Designing a minibinder for a bacterial peroxide operon regulator

The target, a peroxide operon regulator or possibly one domain of it: MENIREEINKQGDRLTRQRLVILEYLRGVTCHPTAEQIHNEVKKQIANISLATVYRNLKYLVENGFIIQINTNDGKSHYDGNNRYHLHFICRECVRVFDIWQVGQSIAKKLQPFGQIEQIECNAYGVCRECLGRNAEKIGSDRR

The starting design, a 74-residue minibinder: SEQEEINRLIQELKDKGTGKQFMDMMNLFNLFKDNGDRAEILIRFLRAAIMYATGEISEDQIFDEAEALEKEQQ

Backbone model:
Amino acid sequence: MENIREEINKQGDRLTRQRLVILEYLRGVTCHPTAEQIHNEVKKQIANISLATVYRNLKYLVENGFIIQINTNDGKSHYDGNNRYHLHFICRECVRVFDIWQVGQSIAKKLQPFGQIEQIECNAYGVCRECLGRNAEKIGSDRR
Amino acid sequence: SEQEEINRLIQELKDKGTGKQFMDMMNLFNLFKDNGDRAEILIRFLRAAIMYATGEISEDQIFDEAEALEKEQQ
């Protein structure tokens, strides 16, 4: 994380505090938030920051390789501050994005003979265990 | 109707912008729409986004306009 602060600062006088705050937040979470969720968290540190400004900074961070943009079935983009090898599971019910770190590393290892792997993006869509449990609980709720 | 005007403006934005410009502006549009903004605000944003796509205003100007429209809704 400290190298990331230095990397941003090298691009100009102090790139923007907005970009640093957003990037630090995204690097500290695993929940893959939307722009709206990022806005809600970042405005705790930067009062009056607009949602449009949050998106402007997210666009910059994606274009320059600091974060990854993940598209989901709900028509919203989610953002991942970890730009390494990941499989994502995207629940169509709660729209949560789950990291599957170990599988992504296994895929990278299997792909090594083809060349140098710089990035792997793989999305699986379905219904998470939590939502499946809630649906089953609604159907058979009286058993407990 | 306002929905028909929105649909027409989205098609015009798609026709006049690059694929990247269209995707960026639709991401902003959806942020306004999901935040409950009124159709008037959505239409004004789309008209400004078309000006951006045609080169009449810069990227900085469309983001500044988007911020101004967001604050007007407040």

The site centers on a helical stretch of the target that presents L51, A52, Y55, and the basic R56 and K59, with S50 just before it and A35, E36 and E63 nearby. The binder meets it with helices 2 and 4. Every structure and effect on binding described here is a model's plausible estimate, and none is measured. Each trial alters the best design so far, called the current lead, and is judged against it.

Trial 1. The thing to know about A66Y is that it is predicted to weaken the interaction with the target greatly. Binder A66, in helix 4, only grazes target A52, and with tyrosine the model finds no reliable binding arrangement. The large ring probably lacks room where a methyl group fits. The starting design remains the current lead.

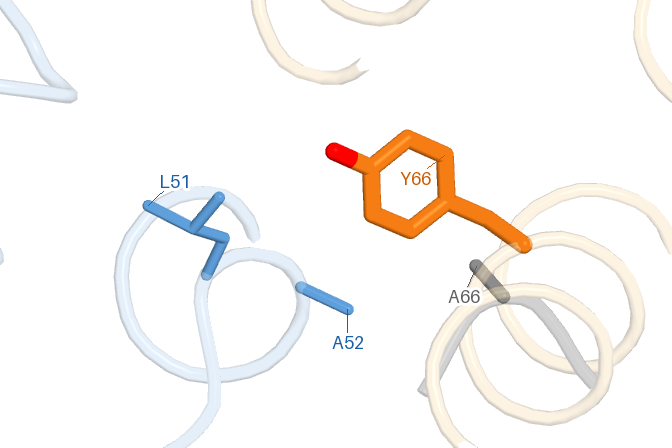
A66Y beside target L51 and A52, with the old side chain in gray, the new one in orange and target residues in blue. Here and below, any dashes link polar atoms that lie close in one sampled model; the discussion ignores those that don't recur across predictions.

Trial 2. F22Y, D37F and E70D together appear beneficial to predicted binding. Binder positions 22 and 37 make no stable target contact before or after. The shorter D70 keeps the hydrogen bonds to the backbone of target L51 and A52, and rests against S50 and A52 instead of S50 and L51. Binder D24 gains a backbone hydrogen bond with target Y55 and binder F32 reaches A52, while the N27 hydrogen bond to Y55 and the E67 contact with S50 disappear. The helices may seat better, though no one substitution can be credited. All three enter the current lead.

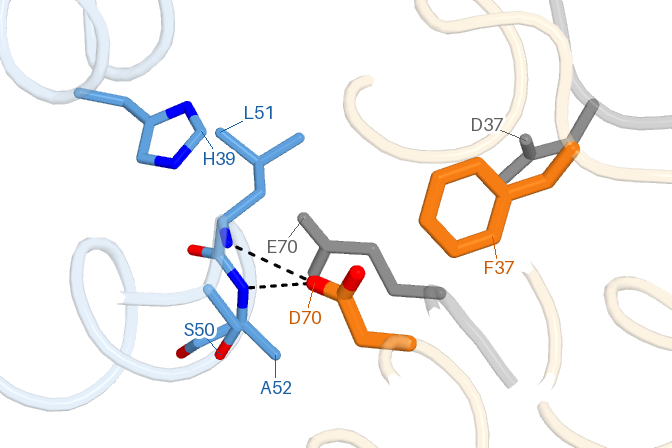
E70D and D37F, shown with target H39, S50, L51 and A52.

Trial 3. For F63D, D64W and D70S, the predicted call is sharply reduced binding, with no dependable placement on the target. Binder F63 lies across target Y55, R56 and K59, D64 pairs with R56, and D70 hydrogen-bonds to the target backbone. Losing a ring and both of these carboxylates could explain the decline, but their shares cannot be separated.

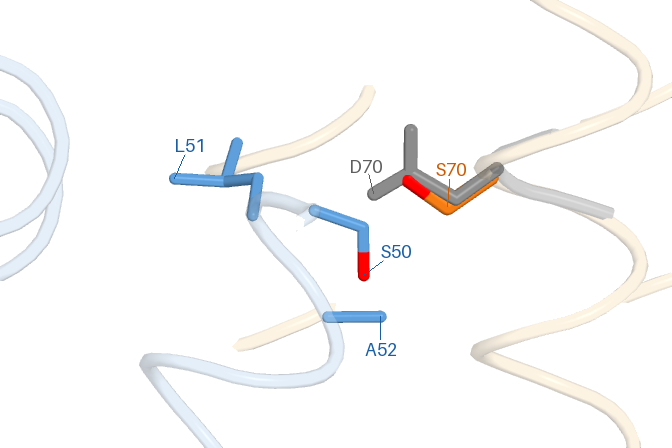
D70S near target S50, L51 and A52, with the variant laid onto the earlier design's pose.

Trial 4. Should R38K be adopted, the target is expected to be held about equally tightly. This binder loop position keeps its positive charge and makes no lasting target contact with either side chain. The current lead retains arginine.

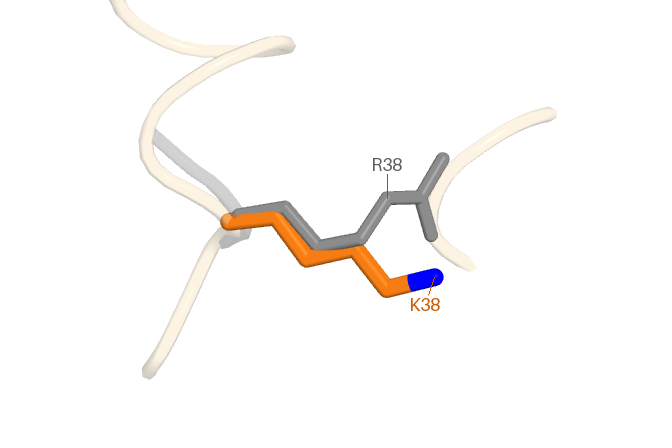
R38K, with no target residue close enough to draw.

Trial 5. The main point about L28W is that it greatly weakens the modelled interaction. Binder L28, in helix 2, sits against target Y55, and tryptophan reaches A52 and R56 as well. However, binder K20 loses its salt bridge to target E63, and binder D24 loses its backbone hydrogen bond with Y55 and its packing against K59. The bulky ring seems to win local contact by displacing the helix, and leucine stays.

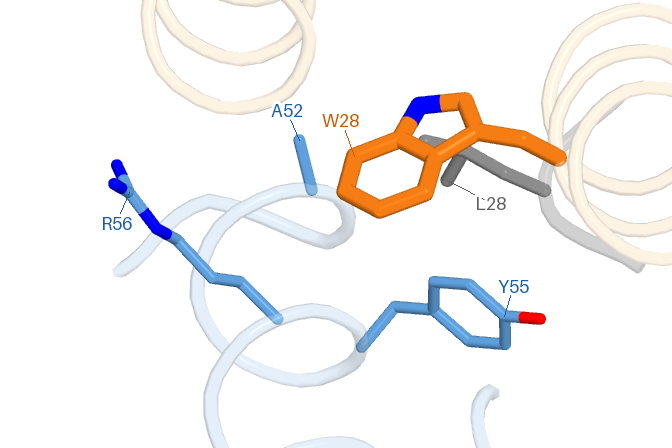
L28W among target A52, Y55 and R56.

Trial 6. S58T appears inconsequential for predicted binding. Neither serine nor threonine engages the target consistently from this binder loop, so the extra methyl group probably has little to affect. The current lead keeps serine.

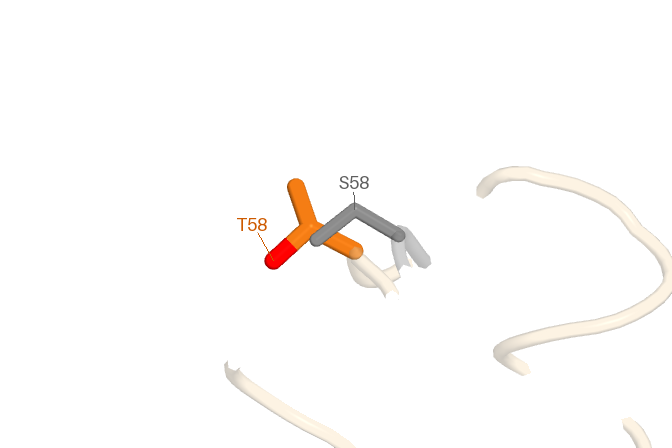
S58T, with no target residue within drawing range.

Trial 7. With I62A, the predicted call is enhanced binding. Neither side chain at this position in binder helix 4 has a stable target contact, and the newly noted approach of binder D34 to target E36 brings like charges together. The contacts therefore do not explain the gain, although a smaller residue might let the binder's helices settle differently. A62 joins the current lead.

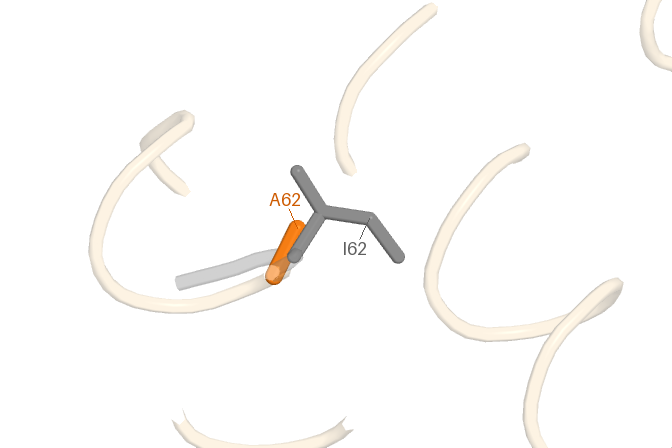
I62A, with no target residue near enough to show.

Trial 8. Should L28W be adopted now that A62 is present, the target is expected to be held far more weakly. Tryptophan adds target R56 to leucine's partners, A52 and Y55. Binder D24 again loses its backbone hydrogen bond with Y55, while binder N27 comes away from Y55 and L31 from A35. The same penalty in two backgrounds suggests that the ring is too large.

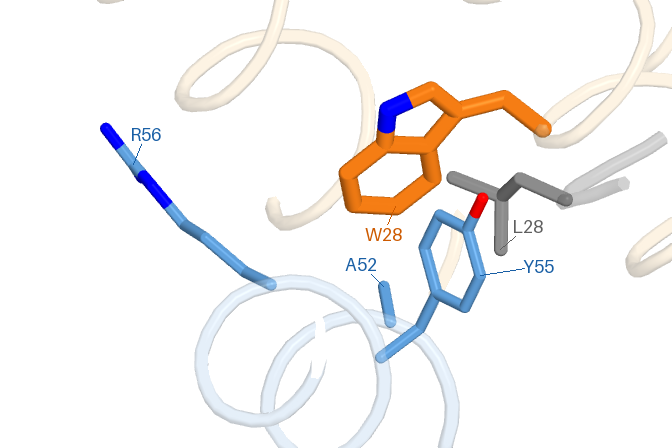
L28W in the A62 background, with target A52, Y55 and R56.

Trial 9. What matters about L28E is that it severely weakens the predicted interaction, leaving no convincing complex. Binder L28 covers the methyl group of target A52 and the ring of Y55. A carboxylate there would probably shed water without adequate compensation, so polarity seems to matter as well as size.

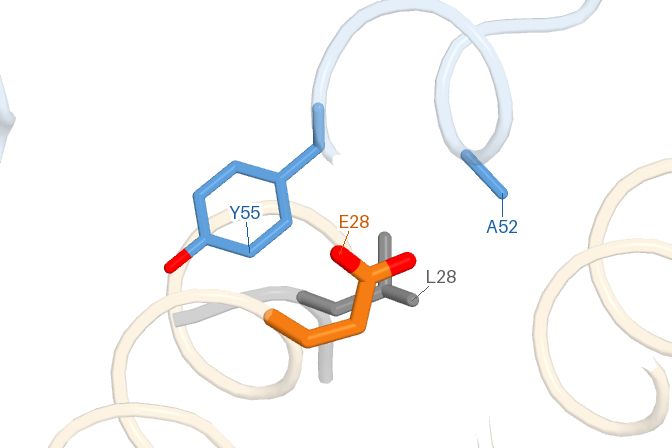
L28E beside target A52 and Y55.

Trial 10. L28A, L31M and D60W appear highly detrimental to predicted binding, and the model cannot place the binder reliably. The two binder leucines both contact target Y55, while binder D60 holds R56 through a salt bridge and a backbone hydrogen bond. Thinner nonpolar packing and a lost charge pair are both possible causes.

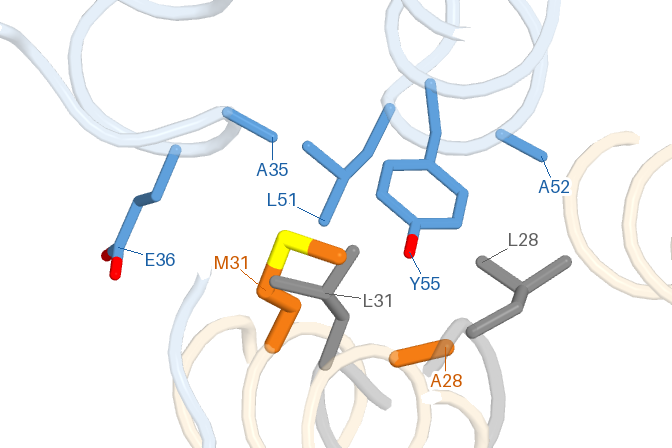
L31M and L28A, shown with target A35, E36, L51, A52 and Y55.

Trial 11. For K20F, N35D and D64F, the predicted call is much reduced binding, with no trustworthy pose. The phenylalanines remove the charges that pair binder K20 with target E63 and binder D64 with target R56. N35D puts a charge at a binder position that touches the nonpolar target L51. Any of these could contribute.

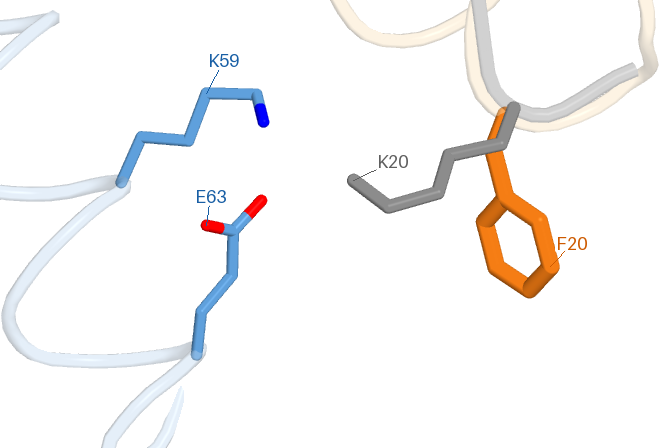
K20F near target K59 and E63.

Trial 12. Should N35G, E59H and E67G be adopted, the modelled hold on the target becomes far weaker, and its geometry uncertain. In the current lead, binder N35 touches target L51 and binder E59 pairs with target K59. Binder E67 lies against A52 and T53, hydrogen-bonds to T53 and pairs with R56. Besides removing these side chains, the trial puts two glycines into helices, which may destabilize them.

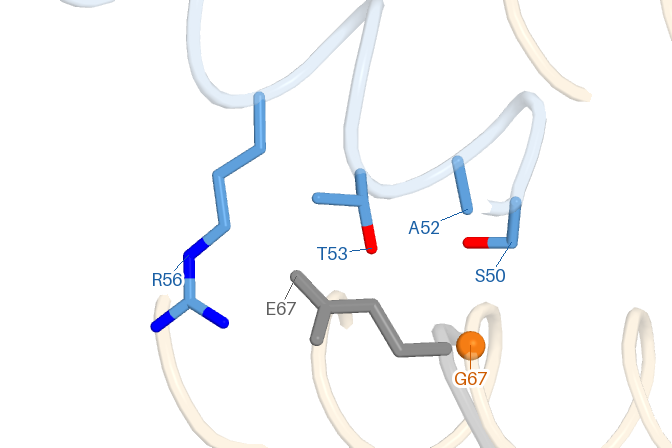
E67G, shown with target S50, A52, T53 and R56.

Trial 13. The thing to know about F32I, D60N and E67Q is that together they are predicted to weaken the interaction greatly. Binder N60 and Q67 hydrogen-bond to target R56, but as neutral amides they cannot keep the salt bridges. Binder I32 lacks phenylalanine's contact with A52, and L31 comes away from Y55. Charge may matter around R56, though the lost packing could equally be responsible.

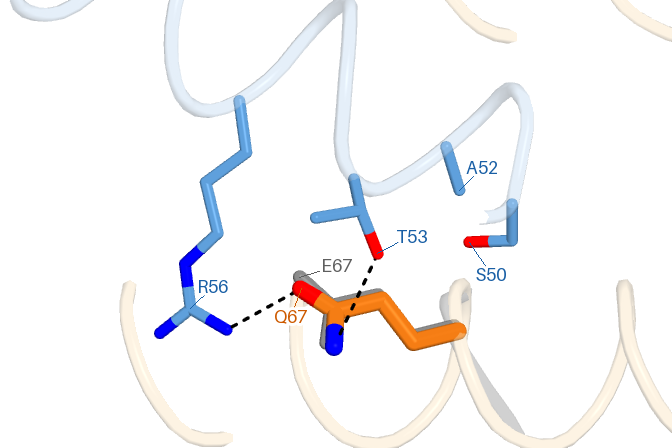
E67Q beside target S50, A52, T53 and R56.

Trial 14. L31K appears strongly detrimental to computed binding. Binder L31 touches target A35, E36 and Y55. Lysine keeps A35 and Y55 but, despite its opposite charge, loses E36. Binder N35 also leaves target L51, and binder D34 moves away from E36. The position seems better served by nonpolar packing than by a long, charged side chain.

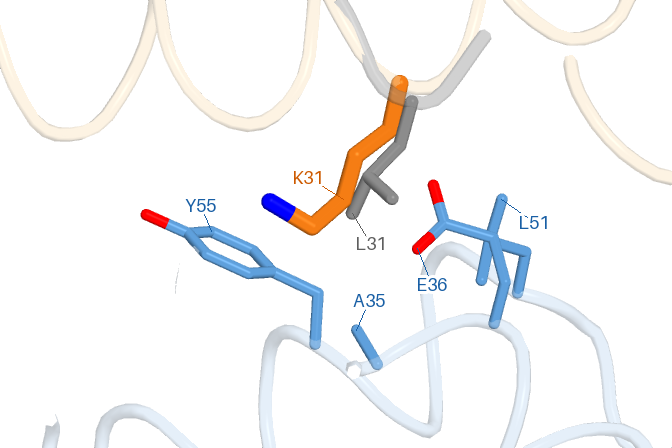
L31K among target A35, E36, L51 and Y55.

Trial 15. With L28H, F63Y and E67K, the predicted call is greatly reduced binding, and no credible complex emerges. Histidine and tyrosine add polar groups to two binder positions that cover target Y55. Lysine turns a partner of target R56 into a like charge. Each is a plausible liability, but none is isolated here.

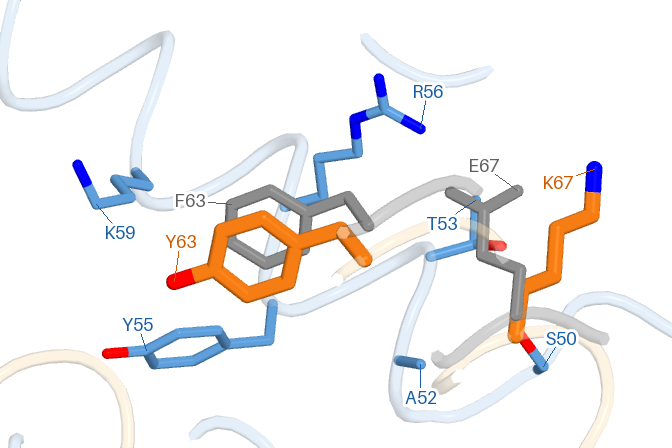
E67K and F63Y, shown with target S50, A52, T53, Y55, R56 and K59.

Trial 16. Should L28F, L31I and D70N be adopted, the target is predicted to be held far more weakly. Binder F28 keeps target A52 and Y55, while I31 keeps Y55 but trades A35 and E36 for L51. Binder N70 still hydrogen-bonds to the backbone of A52, but not to that of L51. Altered side-chain shapes or the missing carboxylate may outweigh the preserved contacts.

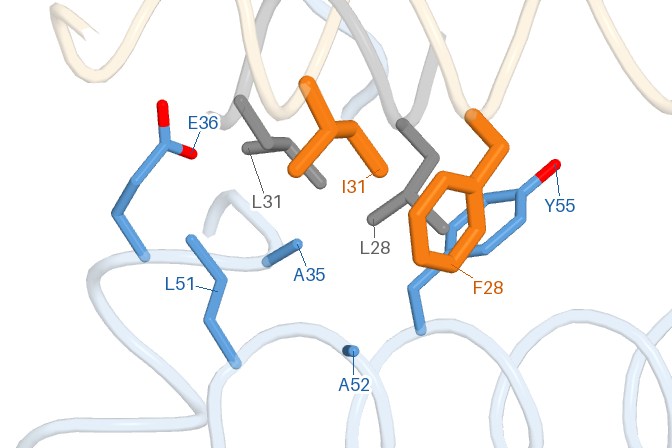
L31I and L28F among target A35, E36, L51, A52 and Y55.

The best design comes from trial 7 and carries F22Y, D37F, I62A and E70D. It is predicted to bind far better than the starting design, with a confidently modelled interface.

The final sequence: SEQEEINRLIQELKDKGTGKQYMDMMNLFNLFKDNGFRAEILIRFLRAAIMYATGEISEDQAFDEAEALDKEQQ

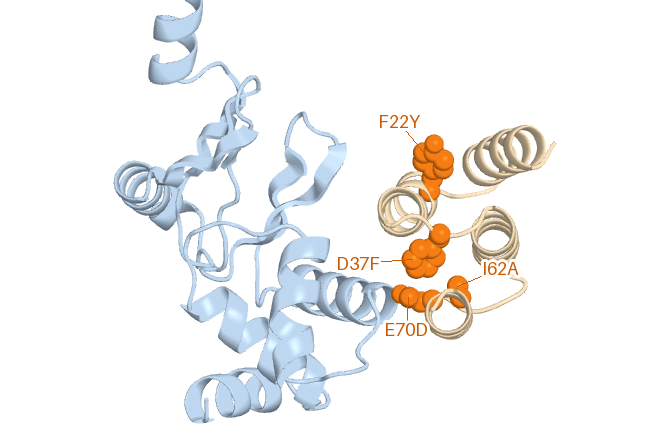
The final complex, with the target in pale blue, the binder in pale orange and side chains that differ from the start as orange spheres.

Against this target, the predictions favor a closely fitted nonpolar center. Binder L28, L31 and F63 gather around target Y55, and binder F32 meets A52. Single substitutions support leucine over tryptophan or glutamate at 28, leucine over lysine at 31, and alanine over tyrosine at 66. Alanine is also favored over isoleucine at 62, without a direct contact to explain it.

Around that center, the favored design supplies complementary charges: binder D60, D64 and E67 for target R56, binder D24 and E59 for target K59, and binder K20 for target E63. Binder D70 hydrogen-bonds to the backbone of target L51 and A52. The evidence for these polar positions, and for F32 and F63, is less direct, coming from modelled contacts and combined substitutions. On balance, the predictions advise against adding bulk or charge at the center and against stripping away the acids around R56.